# Binder variants against a YCII-related domain-containing protein

The target was a YCII-related domain-containing protein from Bacillales.

Target sequence: MKFLYVYRSGEVPDENAAQNIHELWSWLENLKETGYEKVRFAGTGRKVVSQHMVEEYTGDIFGVSVIEAESLEEAARLTSDWPELQYGGRIEIIGALEN

Starting minibinder sequence: SKRREIERLMRELERMLEELGRRPSDELIEDILEQAEEAAEVITAIMEEAGEPSPEDASTRFFIAFAYKKFSFRLARRRARAQQ

Folding the sequences together gives this model.
């Protein structure tokens, strides 16, 4: 079953920034190595499109992964040690409608 | 060569990240963003020339993009607060 992980940034102190990035990377690499993460998006450009304008994105999403897991419950369990949680970061998990 | 250039740029990026932890500043964050943009251009050129990127180069490209997004968000948030 496919799921989308949407990573939302917490409030990381500057003195922790380098370690936080390396911990997040290690977490993602393990997710890939164990076969759960199939696609990763961490692009440099983001836009918001509305009826009358195209704007720069100023929100807190900094990455997205496509995950294959047995269930929503498993997908949620895989996030319990996500390093950004300690800084108030969040993962939103969206199950695919398709089979 | 582009290979030597990306190696240099990544070493410099890591040094800037470590310095940010010791002496944070918005100017250093801006410098990190500029460094990441330059590194992204070089690694992307390497990957395009190769046709099929190596796993290591793909990983390097994603790391650069990841860092860029984290720090661009951080800087934007700080500027919004300073204008309140």
């Amino acid at each position: 079953m496919k799921f989308l992980y949407v990573y939302r940034s917490g409030e990381v102190p500057d003195e922790n920034a380098a370690q936080n990035i390396h911990e997040l990377w290690s977490w993602l690499e393990n997710l890939k190595e164990t076969g759960y993460e199939k696609v990763r998006f961490a692009g440099t450009g983001r836009k918001v499109v509305s009826q009358h304008m195209v704007e720069e994105y100023t929100g807190d999403i900094f990455g997205v992964s496509v995950i294959e897991a047995e269930s929503l419950e498993e997908a949620a369990r895989l996030t319990s040690d996500w390093p950004e949680l300690q800084y108030g970061g969040r993962i939103e998990i969206i199950g695919a409608l398709e089979n | 060569s582009k290979r030597r250039e990306i190696e240099r740029l990544m070493r410099e990026l890591e040094r800037m990240l470590e310095e940010l932890g010791r002496r944070p500043s918005d100017e250093l964050i801006e410098d990190i963003l500029e460094q990441a943009e330059e590194a992204a251009e070089v690694i992307t050129a390497i990957m395009e020339e190769a046709g099929e990127p190596s796993p290591e180069d793909a990983s390097t490209r994603f790391f650069i993009a990841f860092a860029y997004k984290k720090f661009s968000f951080r800087l934007a948030r700080r500027r919004a607060r300073a204008q309140q």

All structures and binding changes described here were predicted by computation rather than observed in experiments.

## p.Tyr68Phe

This swap removed the hydroxyl from Tyr68 in binder helix 3. The tyrosine's contacts were unknown because the starting design could not be placed reliably on the target. The change was predicted to be harmless but no help. The binding geometry remained uncertain, and the starting design was retained.

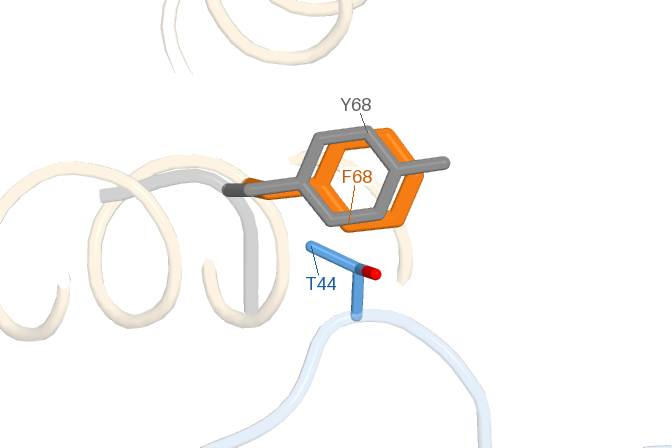
The p.Tyr68Phe swap near target Thr44, with the old side chain in gray, the new one in orange and target residues in blue. The close-ups each come from a single predicted structure, whose polar contacts are dashed; the text goes by what most predictions agree on, which may be fewer bonds.

## p.Pro24Phe

Binder Pro24, a loop residue whose contacts were likewise undefined, became phenylalanine. The candidate underperformed the starting design in silico and was dropped. No dependable structure of the complex emerged to explain why.

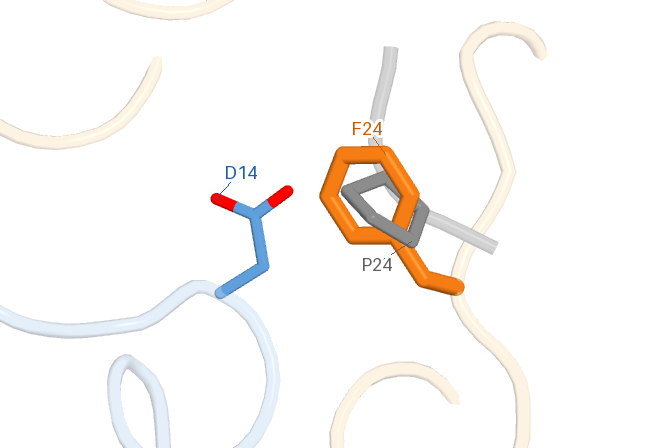
The p.Pro24Phe swap beside target Asp14.

## p.Pro24Asn

The same proline was changed to asparagine. Predicted stability stayed about the same, so proline was kept. Binder Asn24 rested against target Asp14 and hydrogen-bonded to it, suggesting that a small polar side chain suited this acidic neighbor better than phenylalanine did.

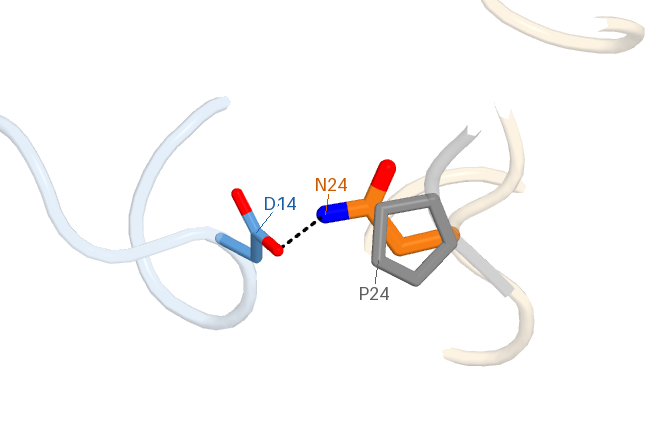
The p.Pro24Asn swap beside target Asp14.

## p.Phe62Ser

Serine replaced Phe62 of binder helix 3, which had no assignable contacts. The swap was predicted to stabilize the complex, and this candidate became the best design so far. The binder now had a defined placement, with its Ser62 against target Trp25. The bulky ring may have prevented the helix from seating.

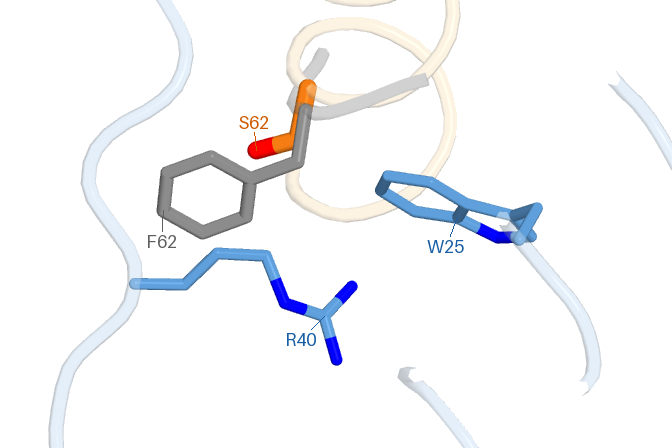
The p.Phe62Ser swap with target Trp25 and Arg40.

## p.Phe63Leu + p.Phe73Tyr

Two helix 3 residues changed together. Binder Phe63 had contacted target Ile21 and Trp25, while binder Phe73 had lain against target Ser9, Gly59 and Asp60. The pair was predicted to be harmful, and the binder's placement became uncertain again. Reduced hydrophobic packing at position 63 or an awkward hydroxyl at 73 could have been responsible, but the effects were not separated.

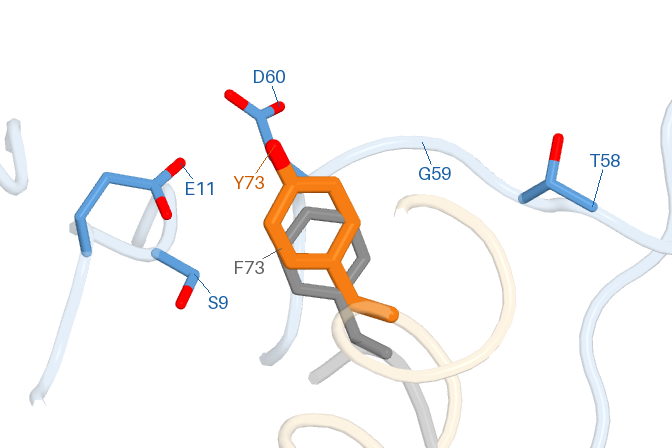
The p.Phe73Tyr swap with target Ser9, Gly59 and Asp60.

## p.Leu20Tyr

Tyrosine replaced Leu20 of binder helix 1, which had only grazed target Asp14 and Ala17. The candidate outperformed the best design so far in silico and was carried forward. Tyr20 packed against both residues and hydrogen-bonded to Asp14, so its reach and hydroxyl probably helped. Elsewhere, binder Ala65 moved from target Gly43 to Ala42, while binder Leu17 and Phe66 lost touch with target Ala18 and Ile21, respectively.

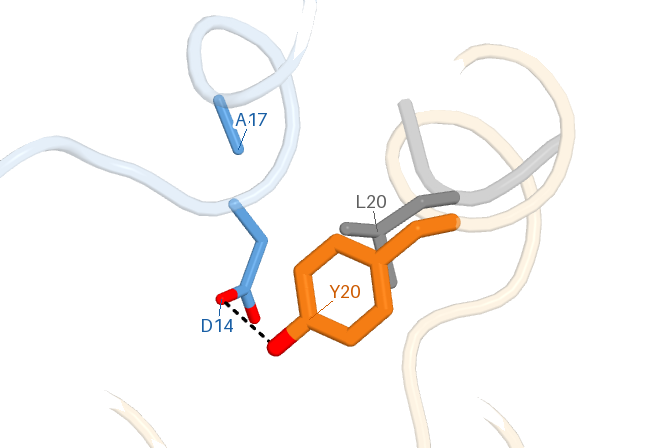
The p.Leu20Tyr swap with target Asp14 and Ala17.

## p.Arg78Lys

Arg78 in binder helix 3, which formed a salt bridge with target Asp14, became lysine. This was predicted to destabilize the complex. Lysine kept the bridge and binder Ala65 regained target Gly43, so the contacts did not explain the decline. Arginine's broader guanidinium group may have engaged the carboxylate more favorably.

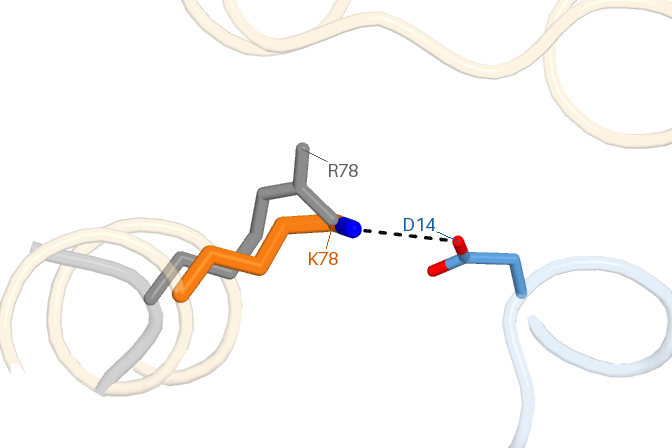
The p.Arg78Lys swap beside target Asp14.

## p.Arg74Leu

Leucine replaced Arg74 of binder helix 3, which had hydrogen-bonded to the backbone of target Val12 and paired with the charge of target Asp14. The swap was predicted to be very harmful. Leucine made no persistent target contact, and binder Lys70 lost its hydrogen bond to target Ser9, although binder Arg77 gained one. The likely cause was that a nonpolar side chain could reproduce neither Arg74 interaction.

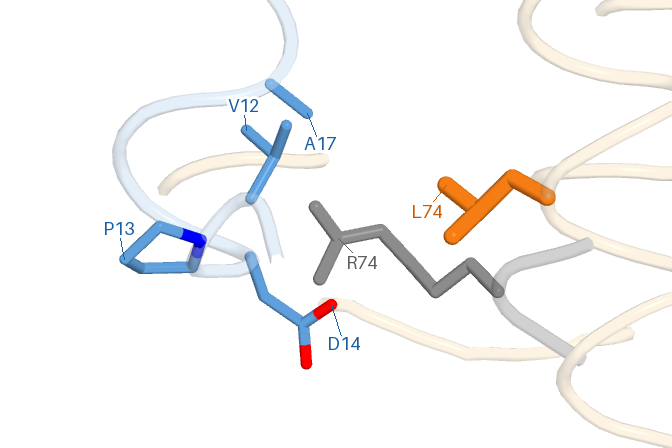
The p.Arg74Leu swap with target Val12, Pro13, Asp14 and Ala17.

## p.Phe73Lys

Binder Phe73, still resting on target Ser9, Gly59 and Asp60, became lysine. The candidate underperformed in silico. Lysine touched only Asp60, without forming a salt bridge, and the bond between binder Lys70 and target Ser9 disappeared. Covering these target loops seemed to matter more than offering an opposite charge.

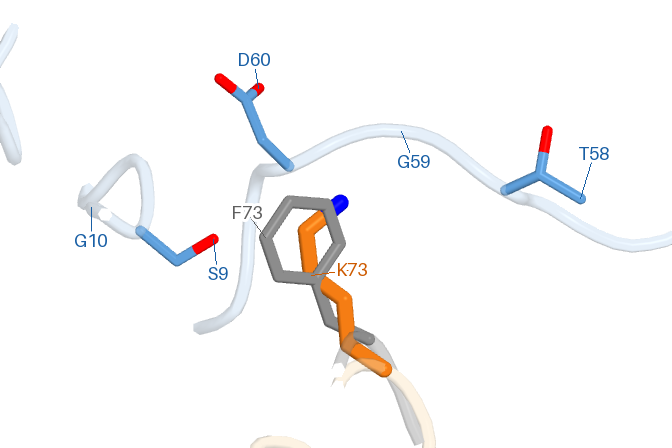
The p.Phe73Lys swap with target Ser9, Gly59 and Asp60.

## p.Tyr20Lys

Lysine replaced binder Tyr20, which had hydrogen-bonded to target Asp14 and packed against both it and Ala17. The change was predicted to destabilize the complex severely. The binder could no longer be positioned reliably, so the reason was uncertain, but a flexible cation was apparently a poor substitute for the ring and hydroxyl.

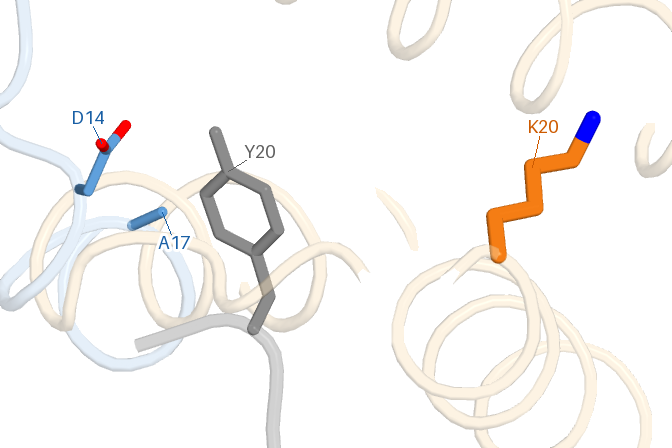
The p.Tyr20Lys swap, superimposed on the earlier design's pose, with target Asp14 and Ala17.

## p.Phe71Met

Phe71 of binder helix 3, in contact with target Ala17 and Ile21, became methionine. The swap was predicted to be helpful and entered the best design so far. Met71 kept only the Ile21 contact, while binder Phe66 regained Ile21 and binder Phe73 reached target Phe62. Binder Lys70 switched its hydrogen bond from target Ser9 to Asn20, and binder Ala65 and Lys69 lost some packing. A flexible hydrophobic side chain may have eased the fit around target Ile21.

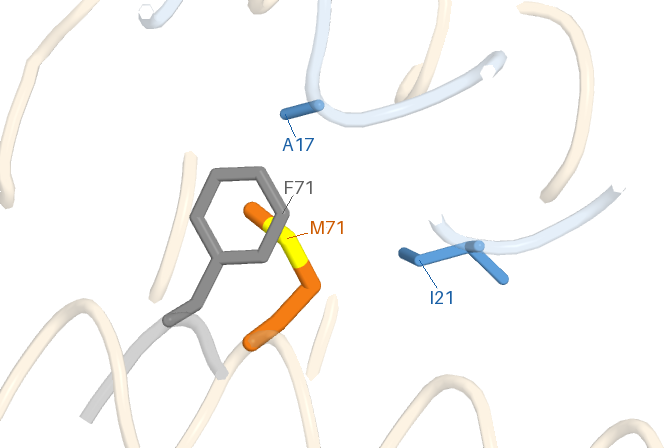
The p.Phe71Met swap with target Ala17 and Ile21.

## p.Phe73Ile

Isoleucine replaced binder Phe73, which now lay against target Ser9, Asp60 and Phe62. The change was predicted to be harmless, with no clear gain, and was not kept. Ile73 touched the same residues, suggesting that a hydrophobic side chain sufficed without being aromatic. Nearby, binder Phe66 traded target Ile21 and Trp25 for target Phe62.

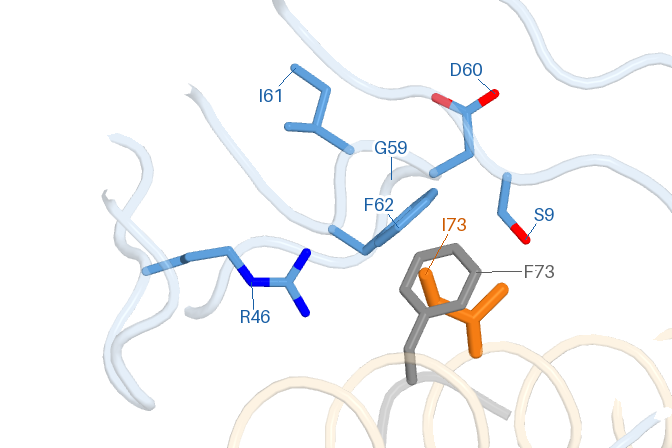
The p.Phe73Ile swap with target Ser9, Asp60 and Phe62.

## p.Arg74Asp

Binder Arg74, still engaging target Asp14 and the Val12 backbone, became aspartate. The candidate underperformed by a wide margin in silico. Asp74 merely brushed target Ser9 and Val12. As with leucine, losing both polar interactions was the probable cause, and repulsion from target Asp14 may have added to it.

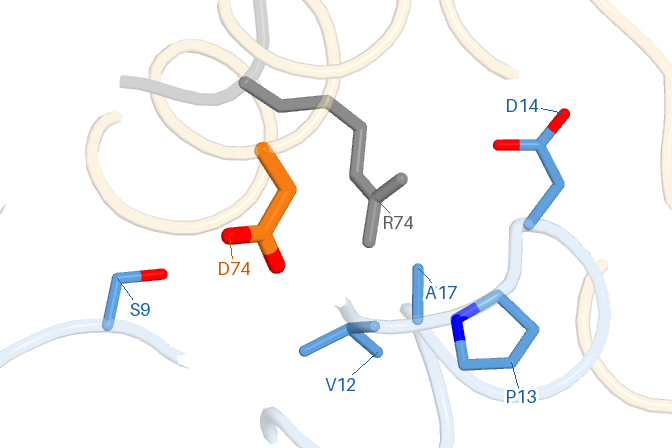
The p.Arg74Asp swap with target Ser9, Val12 and Asp14.

## p.Glu14Thr + p.Phe73Lys

These swaps removed Glu14 of binder helix 1, which had hydrogen-bonded to target His22, and binder Phe73, which had covered target Ser9, Asp60 and Phe62. Together they were predicted to destabilize the complex greatly. Binder Thr14 found no lasting partner, and Lys73 exchanged the packing for a hydrogen bond to the backbone of target Gly59. Lys73 had been unfavorable alone in an earlier design and probably contributed, but the threonine's share was not isolated.

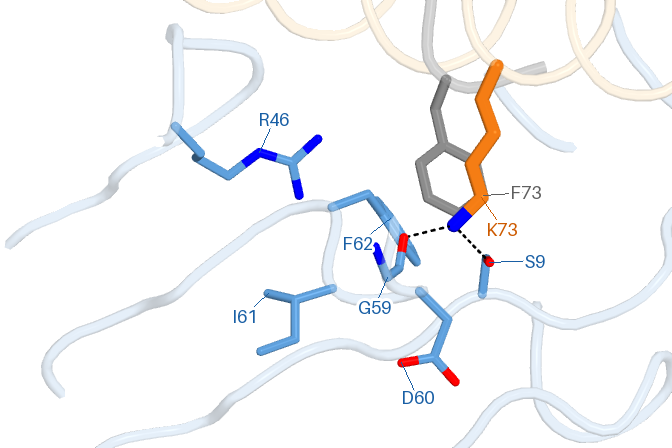
The p.Phe73Lys swap with target Ser9, Gly59, Asp60 and Phe62.

## p.Phe66Ile + p.Phe73Ile

Two phenylalanines in binder helix 3 became isoleucine. Phe66 had contacted target Ile21, Leu24, Trp25 and Leu28, and Phe73 had contacted target Ser9, Asp60 and Phe62. The pair was predicted to stabilize the complex greatly, and the candidate became the best design so far.

The isoleucines kept those contacts except target Leu28 and Phe62. Binder Leu17 reached target Ile21, and binder Ser59 gained hydrogen bonding to target Trp25, so the smaller side chains may have allowed closer seating. Since p.Phe73Ile alone had been neutral, the gain appeared to require Ile66, either by itself or in concert with Ile73.

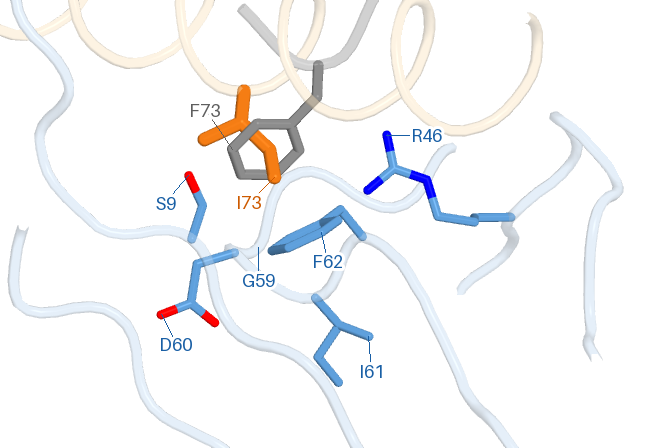
The p.Phe73Ile swap of this pair, with target Ser9, Asp60 and Phe62.

## p.Lys70Tyr + p.Arg77Tyr

Tyrosines replaced two basic residues in binder helix 3. Lys70 had formed a salt bridge with target Glu84, a hydrogen bond to target Ser9, and packing with target Ile21, Leu24 and Phe62. Arg77 had paired with target Glu11 and hydrogen-bonded to the target backbone at Ser9 and Gly10.

The combination was predicted to be very harmful. The binder shifted, leaving its Tyr70 on target Ala17 and Ile21 and its Tyr77 without a stable partner. Lost charge pairing and added bulk were plausible causes, though neither swap could be blamed individually.

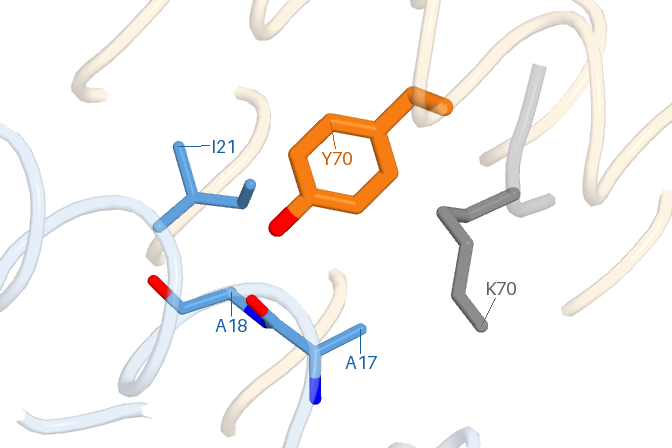
The p.Lys70Tyr swap with target Ala17, Ala18 and Ile21, the previous binder superimposed on the new pose.

## p.Arg61Met

Methionine replaced Arg61 of binder helix 3, which had only skimmed target Ala42. The candidate performed about as well as the best design so far in silico and was not adopted. Met61 lightly touched target Ala42 and Thr44, while binder Lys69 traded packing on Thr44 for a hydrogen bond to the backbone of target Phe62. The position was probably too peripheral to matter much.

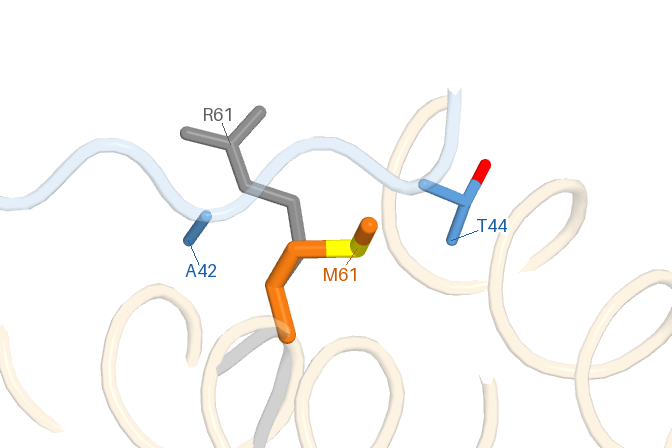
The p.Arg61Met swap with target Ala42 and Thr44.

## p.Leu20Tyr + p.Phe62Ser + p.Phe66Ile + p.Phe71Met + p.Phe73Ile

The best design overall carried these five swaps. It far outperformed the starting design in silico, and its interface was modelled with confidence.

Final sequence: SKRREIERLMRELERMLEEYGRRPSDELIEDILEQAEEAAEVITAIMEEAGEPSPEDASTRSFIAIAYKKMSIRLARRRARAQQ

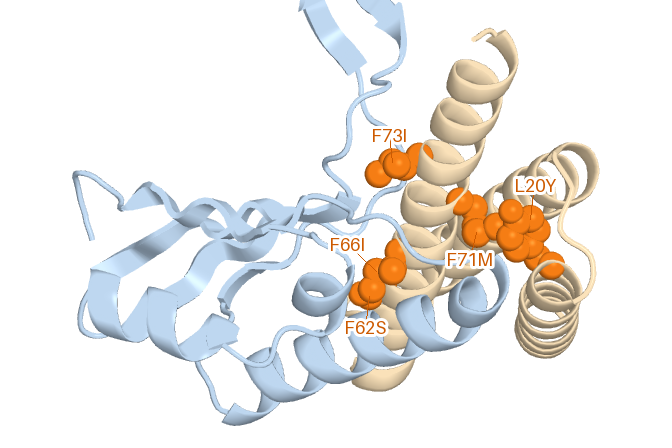
The whole final complex, with the target in pale blue, the binder in pale orange and side chains that differ from the start as orange spheres.

The predictions favored a binder that covered the target's hydrophobic patch of Ile21, Leu24 and Trp25 without excess bulk. Binder Leu17, Phe63, Ile66, Ala67 and Met71 supplied that cover, flanked by hydrogen bonds from binder Glu14 to target His22 and from binder Ser59 to target Trp25 and Glu29. Binder position 62 favored a small serine, which ultimately hydrogen-bonded to target Arg40, and position 73 favored a hydrophobic side chain.

The predictions also favored specific polar partners for the target's acidic residues. Binder Tyr20, Arg74 and Arg78 converged on target Asp14, binder Arg77 and Arg81 paired with target Glu11, and binder Lys70 paired with target Glu84.

On the binder, the computed results argued against phenylalanine at 24 or 62, lysine at 20, 73 or 78, leucine or aspartate at 74, and tyrosines together at 70 and 77. Positive charge alone was not enough near this acidic surface, where side-chain shape and reach also appeared to count.